The target is a TIGR02453 family protein from Lachnospiraceae.

Target sequence: MFKDATTMIRDYIFKNGKEWENIIHEPEFGKYFTVQGTALKNVPAGYEKEHPQGEYLKFKSWYLEYPIRDEELADAGAFVVKAAELFRIMKPFNDYLNKALAGFQMPVR

Starting binder sequence: MESFTIKLPFQNDKKGKYYIVAGPFISKAKDPKEAMEALLKDPDVPKEDKKVIRLLLEAYEKLFS

Structure prediction before any mutation:
Amino acid sequence: MFKDATTMIRDYIFKNGKEWENIIHEPEFGKYFTVQGTALKNVPAGYEKEHPQGEYLKFKSWYLEYPIRDEELADAGAFVVKAAELFRIMKPFNDYLNKALAGFQMPVR
Amino acid sequence: MESFTIKLPFQNDKKGKYYIVAGPFISKAKDPKEAMEALLKDPDVPKEDKKVIRLLLEAYEKLFS
């Protein structure tokens, strides 16, 4: 992940921790997801080591993952319905990250 | 910047599973629809994987229809 983007996300989580907590602790969210990511050993400089979001401030990436079971694929119609529900639940997480990355520009030549 | 996308492990995944994934920069595509459509056009993606991708694309479109 781009270093500038990682810094922007980390700063946003630090400043907007209430919204972060509301998203990841929503019961429907917690039914399927725990936020994944590669973590640093220590919270980066400039953040409180005992911050309530301190664990996620150590992350170098933040993502959600749903492993699809083989039996879930057996009924295509049911799978489409479930996948749409998963996308609906995942959307607030993505929207939060999109807000965190507002103004980020991909490096270009 | 679009942070939402879908990734599917295709080849040599030791568990042989498909994953729905969301997060920043998971795909080079601008959005999840473009990402899935690019995979459907990719000749290296097996036909059986494309079947799953089509179902995911249908589900994604239902979310926004």

All structures and binding effects described here are computational predictions, not measurements.

The first step, E58Y, leaves computed binding about the same as in the starting design. Position 58 lies in the binder's second helix, where glutamate and tyrosine both rest against target V80. Elsewhere, binder V52 reaches target F79, while binder F25, A59 and K62 lose contact with target M106, F87 and V80, respectively. The aromatic ring finds no new partner, and the starting design remains the best design so far.

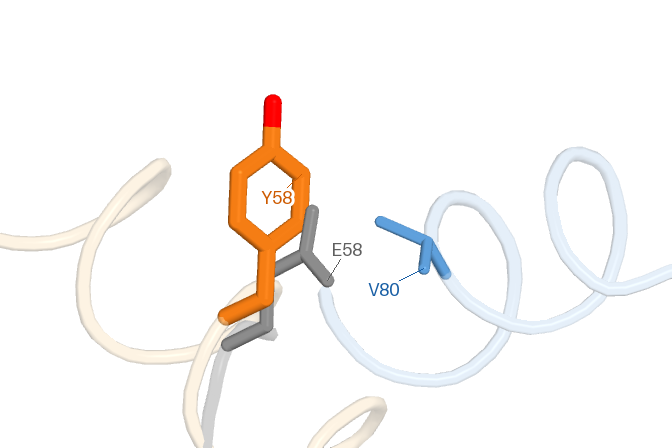
E58Y beside target V80, with the old side chain in gray, the new one in orange and the target in blue. These views use one predicted model apiece and draw its polar contacts as dashes; the discussion ignores those that don't recur across predictions.

With T5P, the design ranks about level. Neither threonine nor proline, in this loop near the binder's N-terminus, makes steady contact with the target. Binder I20 gains target A83, and binder F4 loses target F87. Proline restricts the backbone, but that brings no net predicted benefit here, and the substitution is not kept.

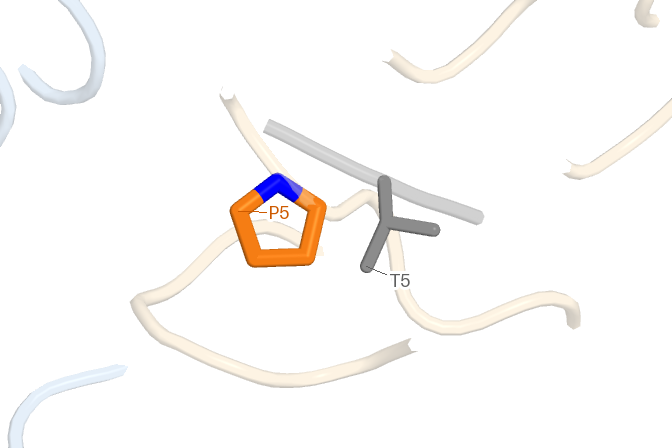
T5P, with no target residue near enough to be drawn.

K17L, in the binder's second strand, makes little difference to computed binding. The lysine has no lasting partner, and the leucine only grazes target P67, I68 and D70. Binder M1 also loses target L101. A hydrophobic side chain helps mainly when it is buried, and such a glancing approach probably buries too little.

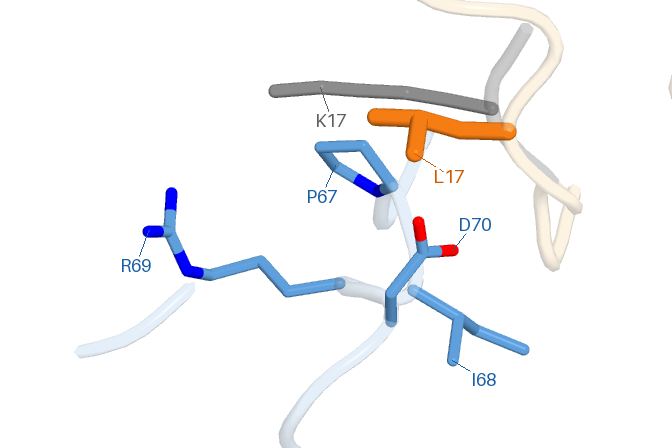
K17L with target P67, I68, R69 and D70.

Y60A, in the second helix, also leaves the ranking about where it was. The alanine still touches target F87, as the tyrosine did, and binder P32 now touches it too, while binder M1 loses target L101. Removing a whole ring at no evident cost suggests that the ring contributes little to this contact. The binder keeps Y60.

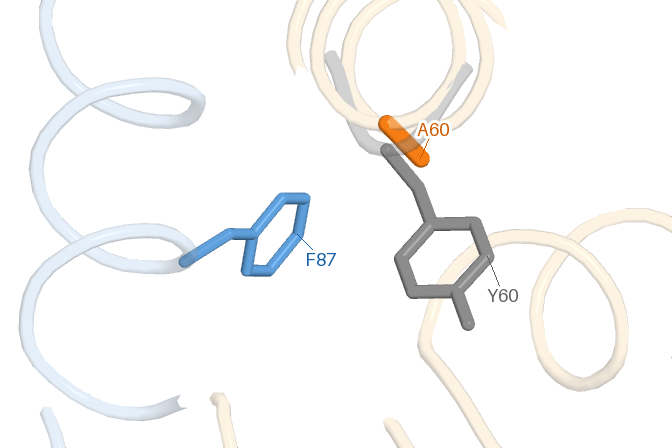
Y60A next to target F87.

The next step is I26L, and computed binding holds steady. This binder loop position has no consistent target contact with either isomer, so moving the branch point of the side chain changes little. A contact appears between binder A22 and target M90, but the starting design stays ahead of no variant by a clear margin and simply remains in place.

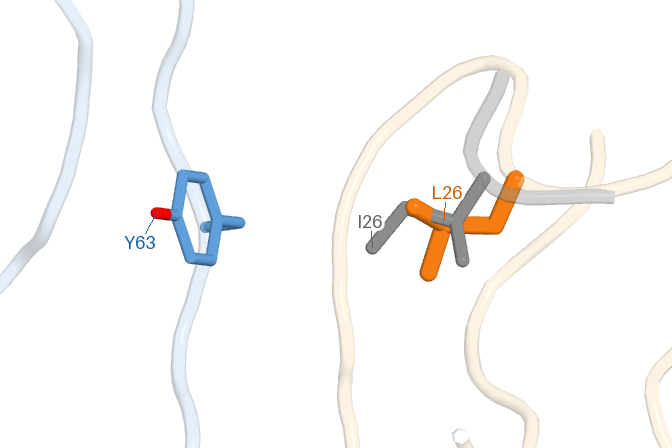
I26L with target Y63.

For F4I, the result is again a similar rank. In the binder's N-terminal loop, phenylalanine lies against target F87 and M90, whereas the smaller isoleucine reaches only F87. Binder A22 picks up M90, and binder F25 loses target A5, F104 and M106. Those losses carry no clear penalty, which suggests that the design does not depend on them.

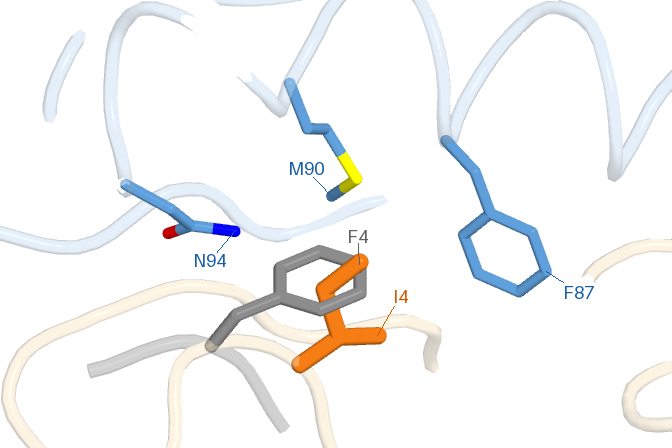
F4I among target F87, M90 and N94.

E58K reverses a charge on the second helix, and computed binding hardly moves. Lysine meets target V80 just as glutamate does, though binder K62 loses its own contact with that valine. Acidic, basic and aromatic residues all rank alike at position 58, probably because each offers a nonpolar stretch that can lean on V80.

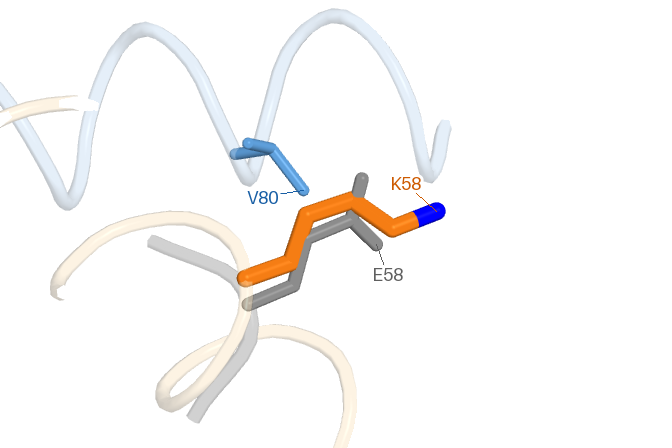
E58K beside target V80.

With L63A, computed binding goes up. The leucine, near the end of the binder's second helix, touches target F87 and R88; the alanine touches A84 and R88. Its neighbors gain as well, with binder K62 reaching target V81 and A84, and binder F64 reaching F87. Meanwhile, binder M1, F4 and F25 lose target L101, F87 and F104, respectively. A likely explanation is that the small side chain lets the binder's helix settle closer against the target's. L63A is carried forward, and this becomes the best design so far.

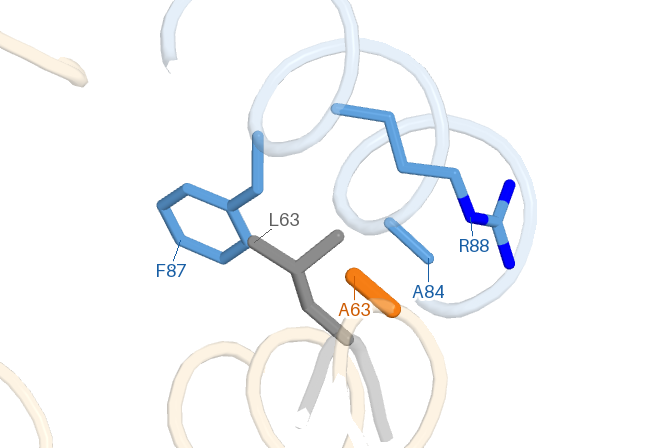
L63A with target A84, F87 and R88.

E48K, made on this new background, ranks about the same. Position 48 is also in the second helix, but neither residue makes steady contact with the target, and no other contacts change. The reversed charge appears to have no partner to attract or repel, and the substitution is set aside.

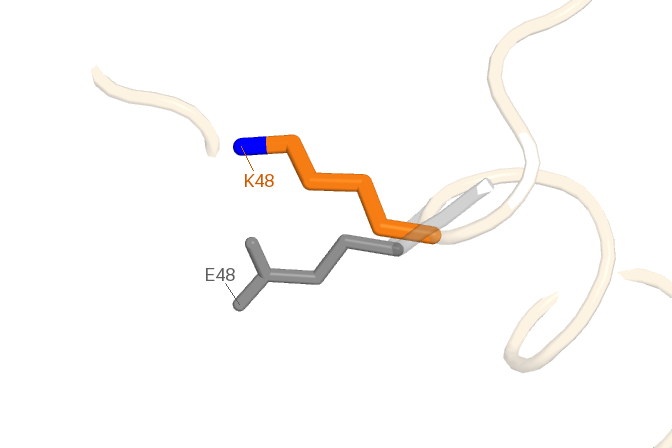
E48K, with no target residue close enough to appear.

F10K, in the binder's first strand, leaves computed binding essentially unchanged. Neither side chain engages the target. Binder F4 gains contact with target F87 and M90, and binder F25 with target F2, yet these indirect gains do not lift the design. Position 10 keeps its phenylalanine.

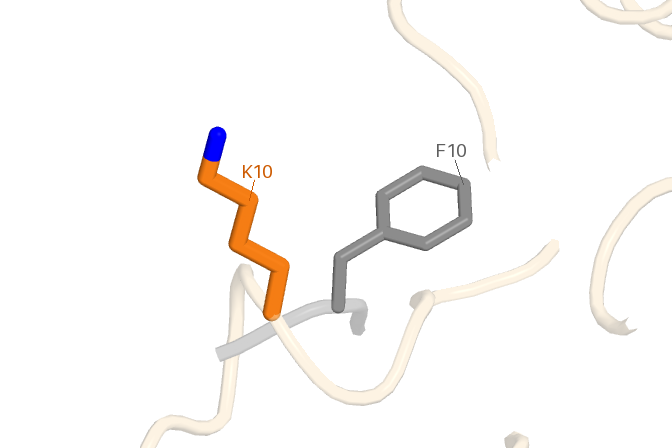
F10K, with no target residue within drawing range.

The design with A63W ranks lower. Tryptophan contacts target F87, R88 and K91, but gives up the alanine's contact with A84. Binder K62 loses target V81 and A84, and binder F64 loses R88. Both leucine and tryptophan now rank below alanine, which supports the idea that bulk at this position holds the helices apart. A large side chain can reach new partners while costing its neighbors theirs. A63 stays.

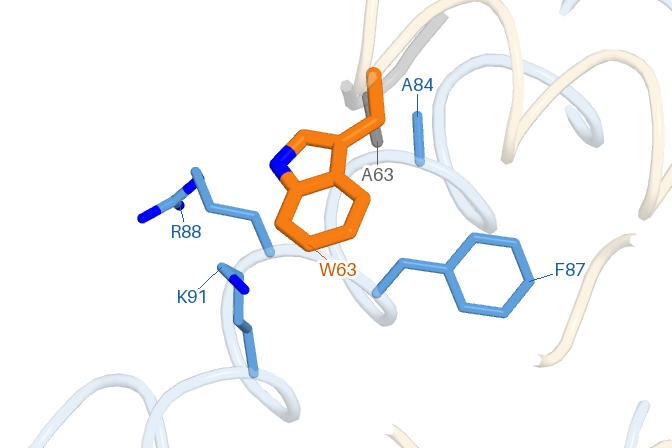
A63W against target A84, F87, R88 and K91.

A22G, in the binder's second strand, ranks higher. Alanine makes a backbone hydrogen bond with target L64, and its methyl group touches L64 and M90. Glycine keeps the hydrogen bond and gives up the side-chain contacts. In return, binder Y19 and I20 both reach target Y66, and binder P24 reaches L101. Glycine usually makes a strand less stable, but here removing the methyl may let the binder's strand lie closer along the target's. The best design so far now carries L63A and A22G.

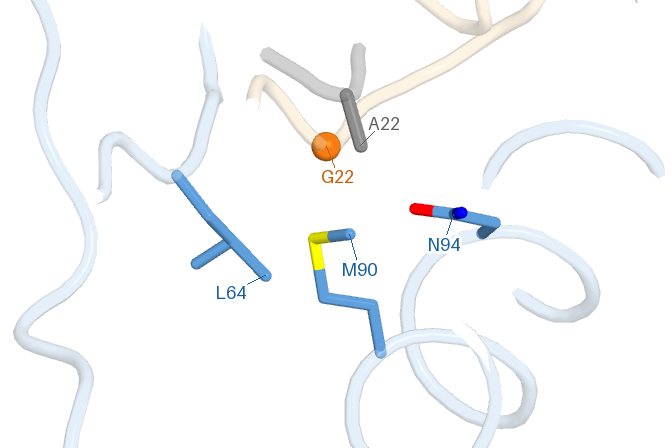
A22G with target L64, M90 and N94.

After Y19K, in the same strand, computed binding is about what it was. The tyrosine lies across target E65, Y66 and P67. Lysine touches only E65, but forms a salt bridge with it. The charge pair seems to make up for the lost ring contacts without exceeding them, so Y19 remains.

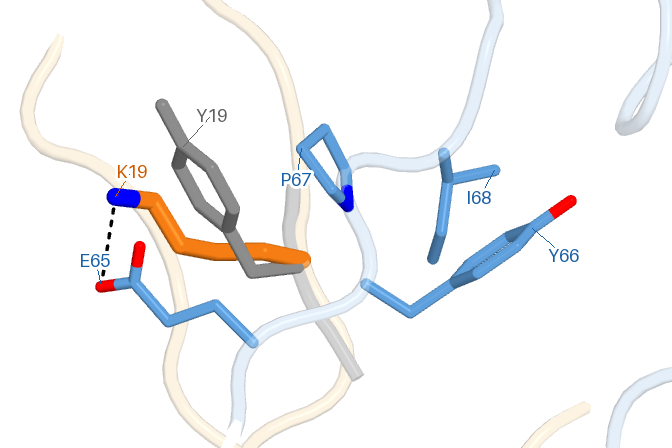
Y19K alongside target E65, Y66, P67 and I68.

F64Y, at the end of the second helix, produces no clear change in rank. Phenylalanine contacts target F87, R88 and K91. Tyrosine retains F87 and K91 and adds a hydrogen bond to the backbone of F87, but loses R88. Binder P9 also loses target F87, and binder Y19 loses Y66. The polar gain and the packing losses may roughly cancel, and F64 is retained.

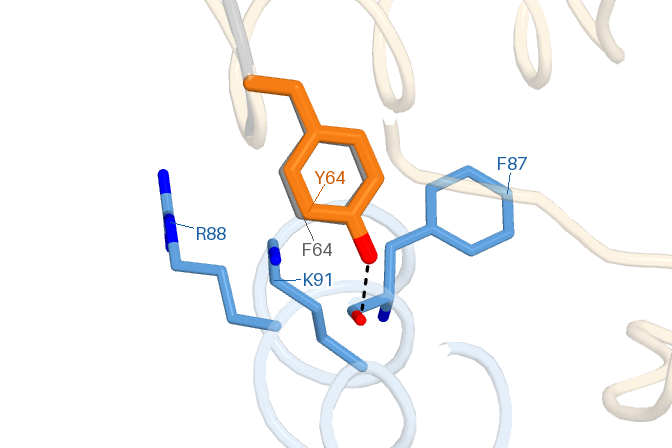
F64Y with target F87, R88 and K91.

Computed binding goes down with G23E. This residue sits in the loop just after the binder's second strand, and its backbone hydrogen-bonds to target N94 both before and after the substitution. The contacts therefore do not explain the drop. Glutamate may be poorly suited to a backbone shape that glycine adopts easily, or its charge may be unwelcome near target W62, F93 and L97. The glycine stays.

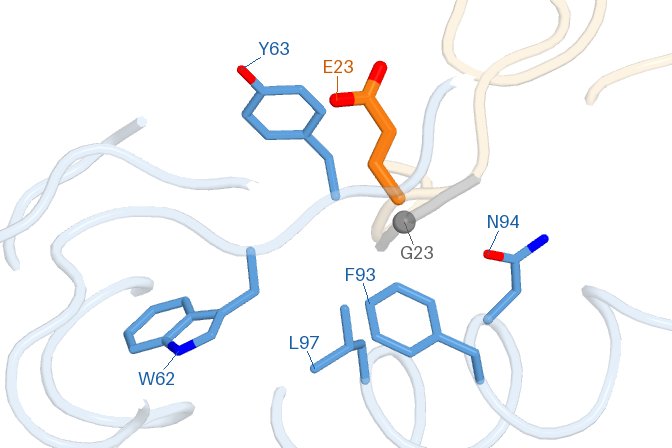
G23E among target W62, Y63, F93, N94 and L97.

K51R, in the second helix, ranks on a par with the best design so far. Lysine has no steady target contact, while the longer arginine donates a hydrogen bond to the backbone of target L73. A bond at the margin of an interface competes with water, which may be why it brings no predicted gain. The substitution is not adopted.

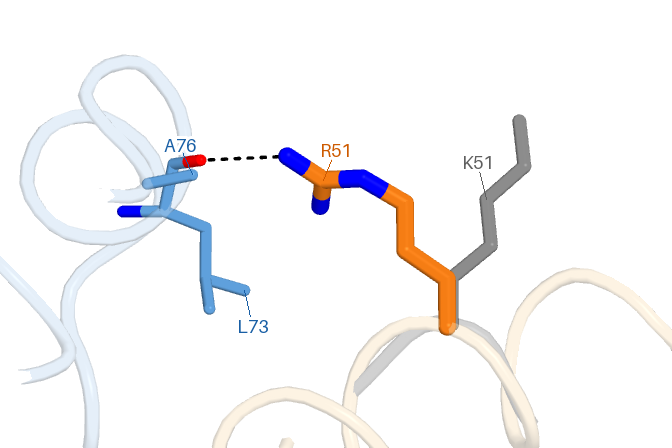
K51R near target L73 and A76.

With P24A, computed binding stays roughly level. Proline in this binder loop rests on target L97 and L101, and alanine retains only L97. Binder K62 also loses target V81. The design evidently tolerates a small residue without the proline ring, though it gains nothing, and P24 remains.

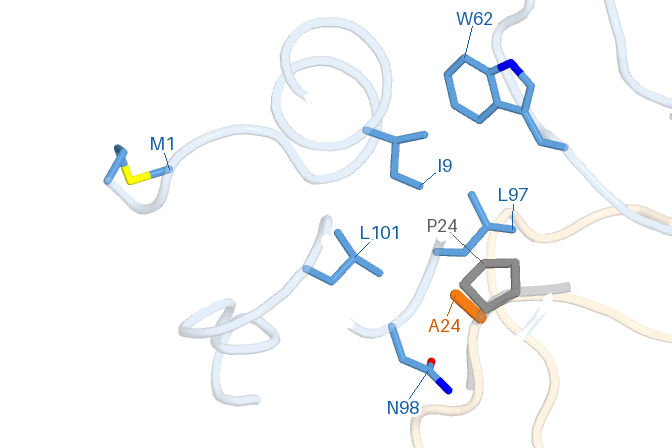
P24A with target M1, I9, W62, L97, N98 and L101.

P24L, at the same position, ranks lower. The leucine makes no steady target contact, so both L97 and L101 are lost, and the backbone of binder F25 no longer hydrogen-bonds to target N98. Since alanine is tolerated, the absence of proline is unlikely to be the whole cause. More plausibly, leucine is too large for the site and displaces the loop. Proline is kept.

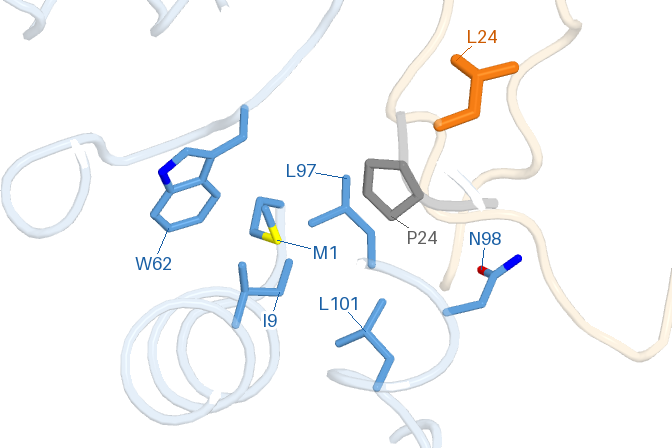
P24L with target M1, I9, W62, L97, N98 and L101.

T5P is now made on the design carrying L63A and A22G, and computed binding goes up. Threonine has no steady target contact, and proline only brushes target L101. The more notable change is next door, where binder F4 gains target I9 and W62. Proline may hold the N-terminal loop in a shape that presents F4 to this hydrophobic patch. The same substitution made no clear difference in the starting design, so its predicted benefit appears to depend on one or both of the intervening changes. T5P is carried forward.

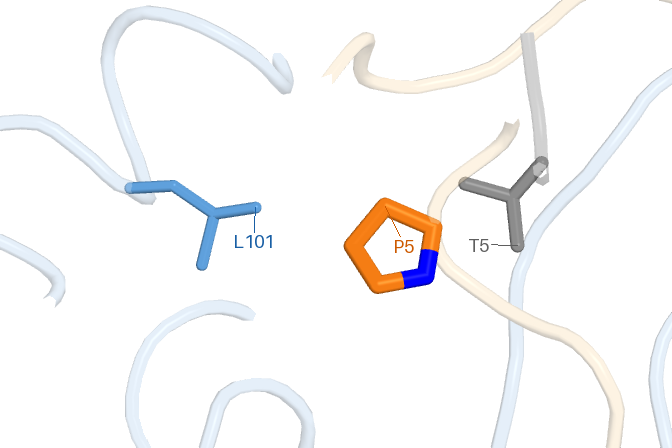
T5P beside target L101.

The best design overall combines T5P, A22G and L63A. It ranks far higher than the starting design, and its interface is predicted with confidence.

Final binder sequence: MESFPIKLPFQNDKKGKYYIVGGPFISKAKDPKEAMEALLKDPDVPKEDKKVIRLLLEAYEKAFS

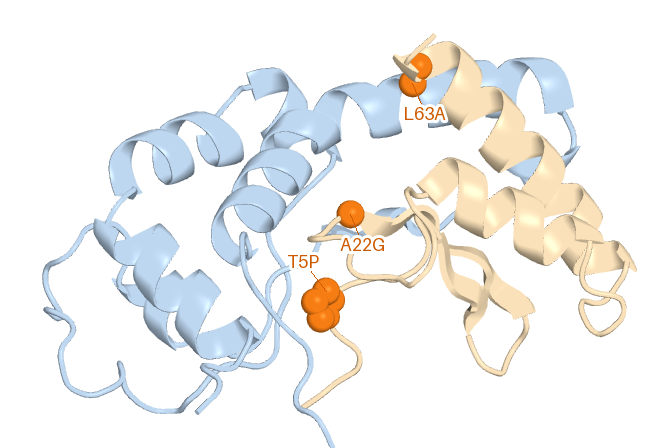
The final complex, with the target in pale blue, the binder in pale orange and the side chains that differ from the start as orange spheres.

For this target, the predictions favor a binder that pairs a strand with the target's strand and lays a helix against its hydrophobic helical surface. The backbones of binder Y18, I20 and G22 hydrogen-bond to target I68, Y66 and L64, respectively. The hydrophobic side chain of binder I20 joins the two surfaces, touching target Y66, I68, F79, A83, F87 and M90. Glycine is preferred to alanine at binder position 22, while position 19 accepts either an aromatic ring or a lysine that pairs with target E65.

Along the binder's helix, V52, L55, L56 and A59 provide nonpolar cover for target L73, A76, F79, V80, A83, A84 and F87, although these binder positions were never varied. The models favor alanine at binder position 63, facing target A84 and R88, and accept either phenylalanine or tyrosine at 64, against target F87 and K91. Binder positions 58 and 60 touch the target but tolerate very different side chains.

In the binder's loops, the predictions favor glycine at 23 and a compact residue, proline or alanine, at 24. These accompany backbone hydrogen bonds from binder G23 and F25 to target N94 and N98. Proline at binder position 5 is favored in the final context, where binder F4 lies against target I9, S61 and W62, and binder E2 hydrogen-bonds to target T38 and S61.

The side chains to avoid, as computed, are leucine or tryptophan at binder position 63, glutamate at 23 and leucine at 24. Charge reversals and extra hydrogen bonds at the margins offer little predicted benefit. What the models seem to reward is a close fit, with small residues where the two backbones approach each other.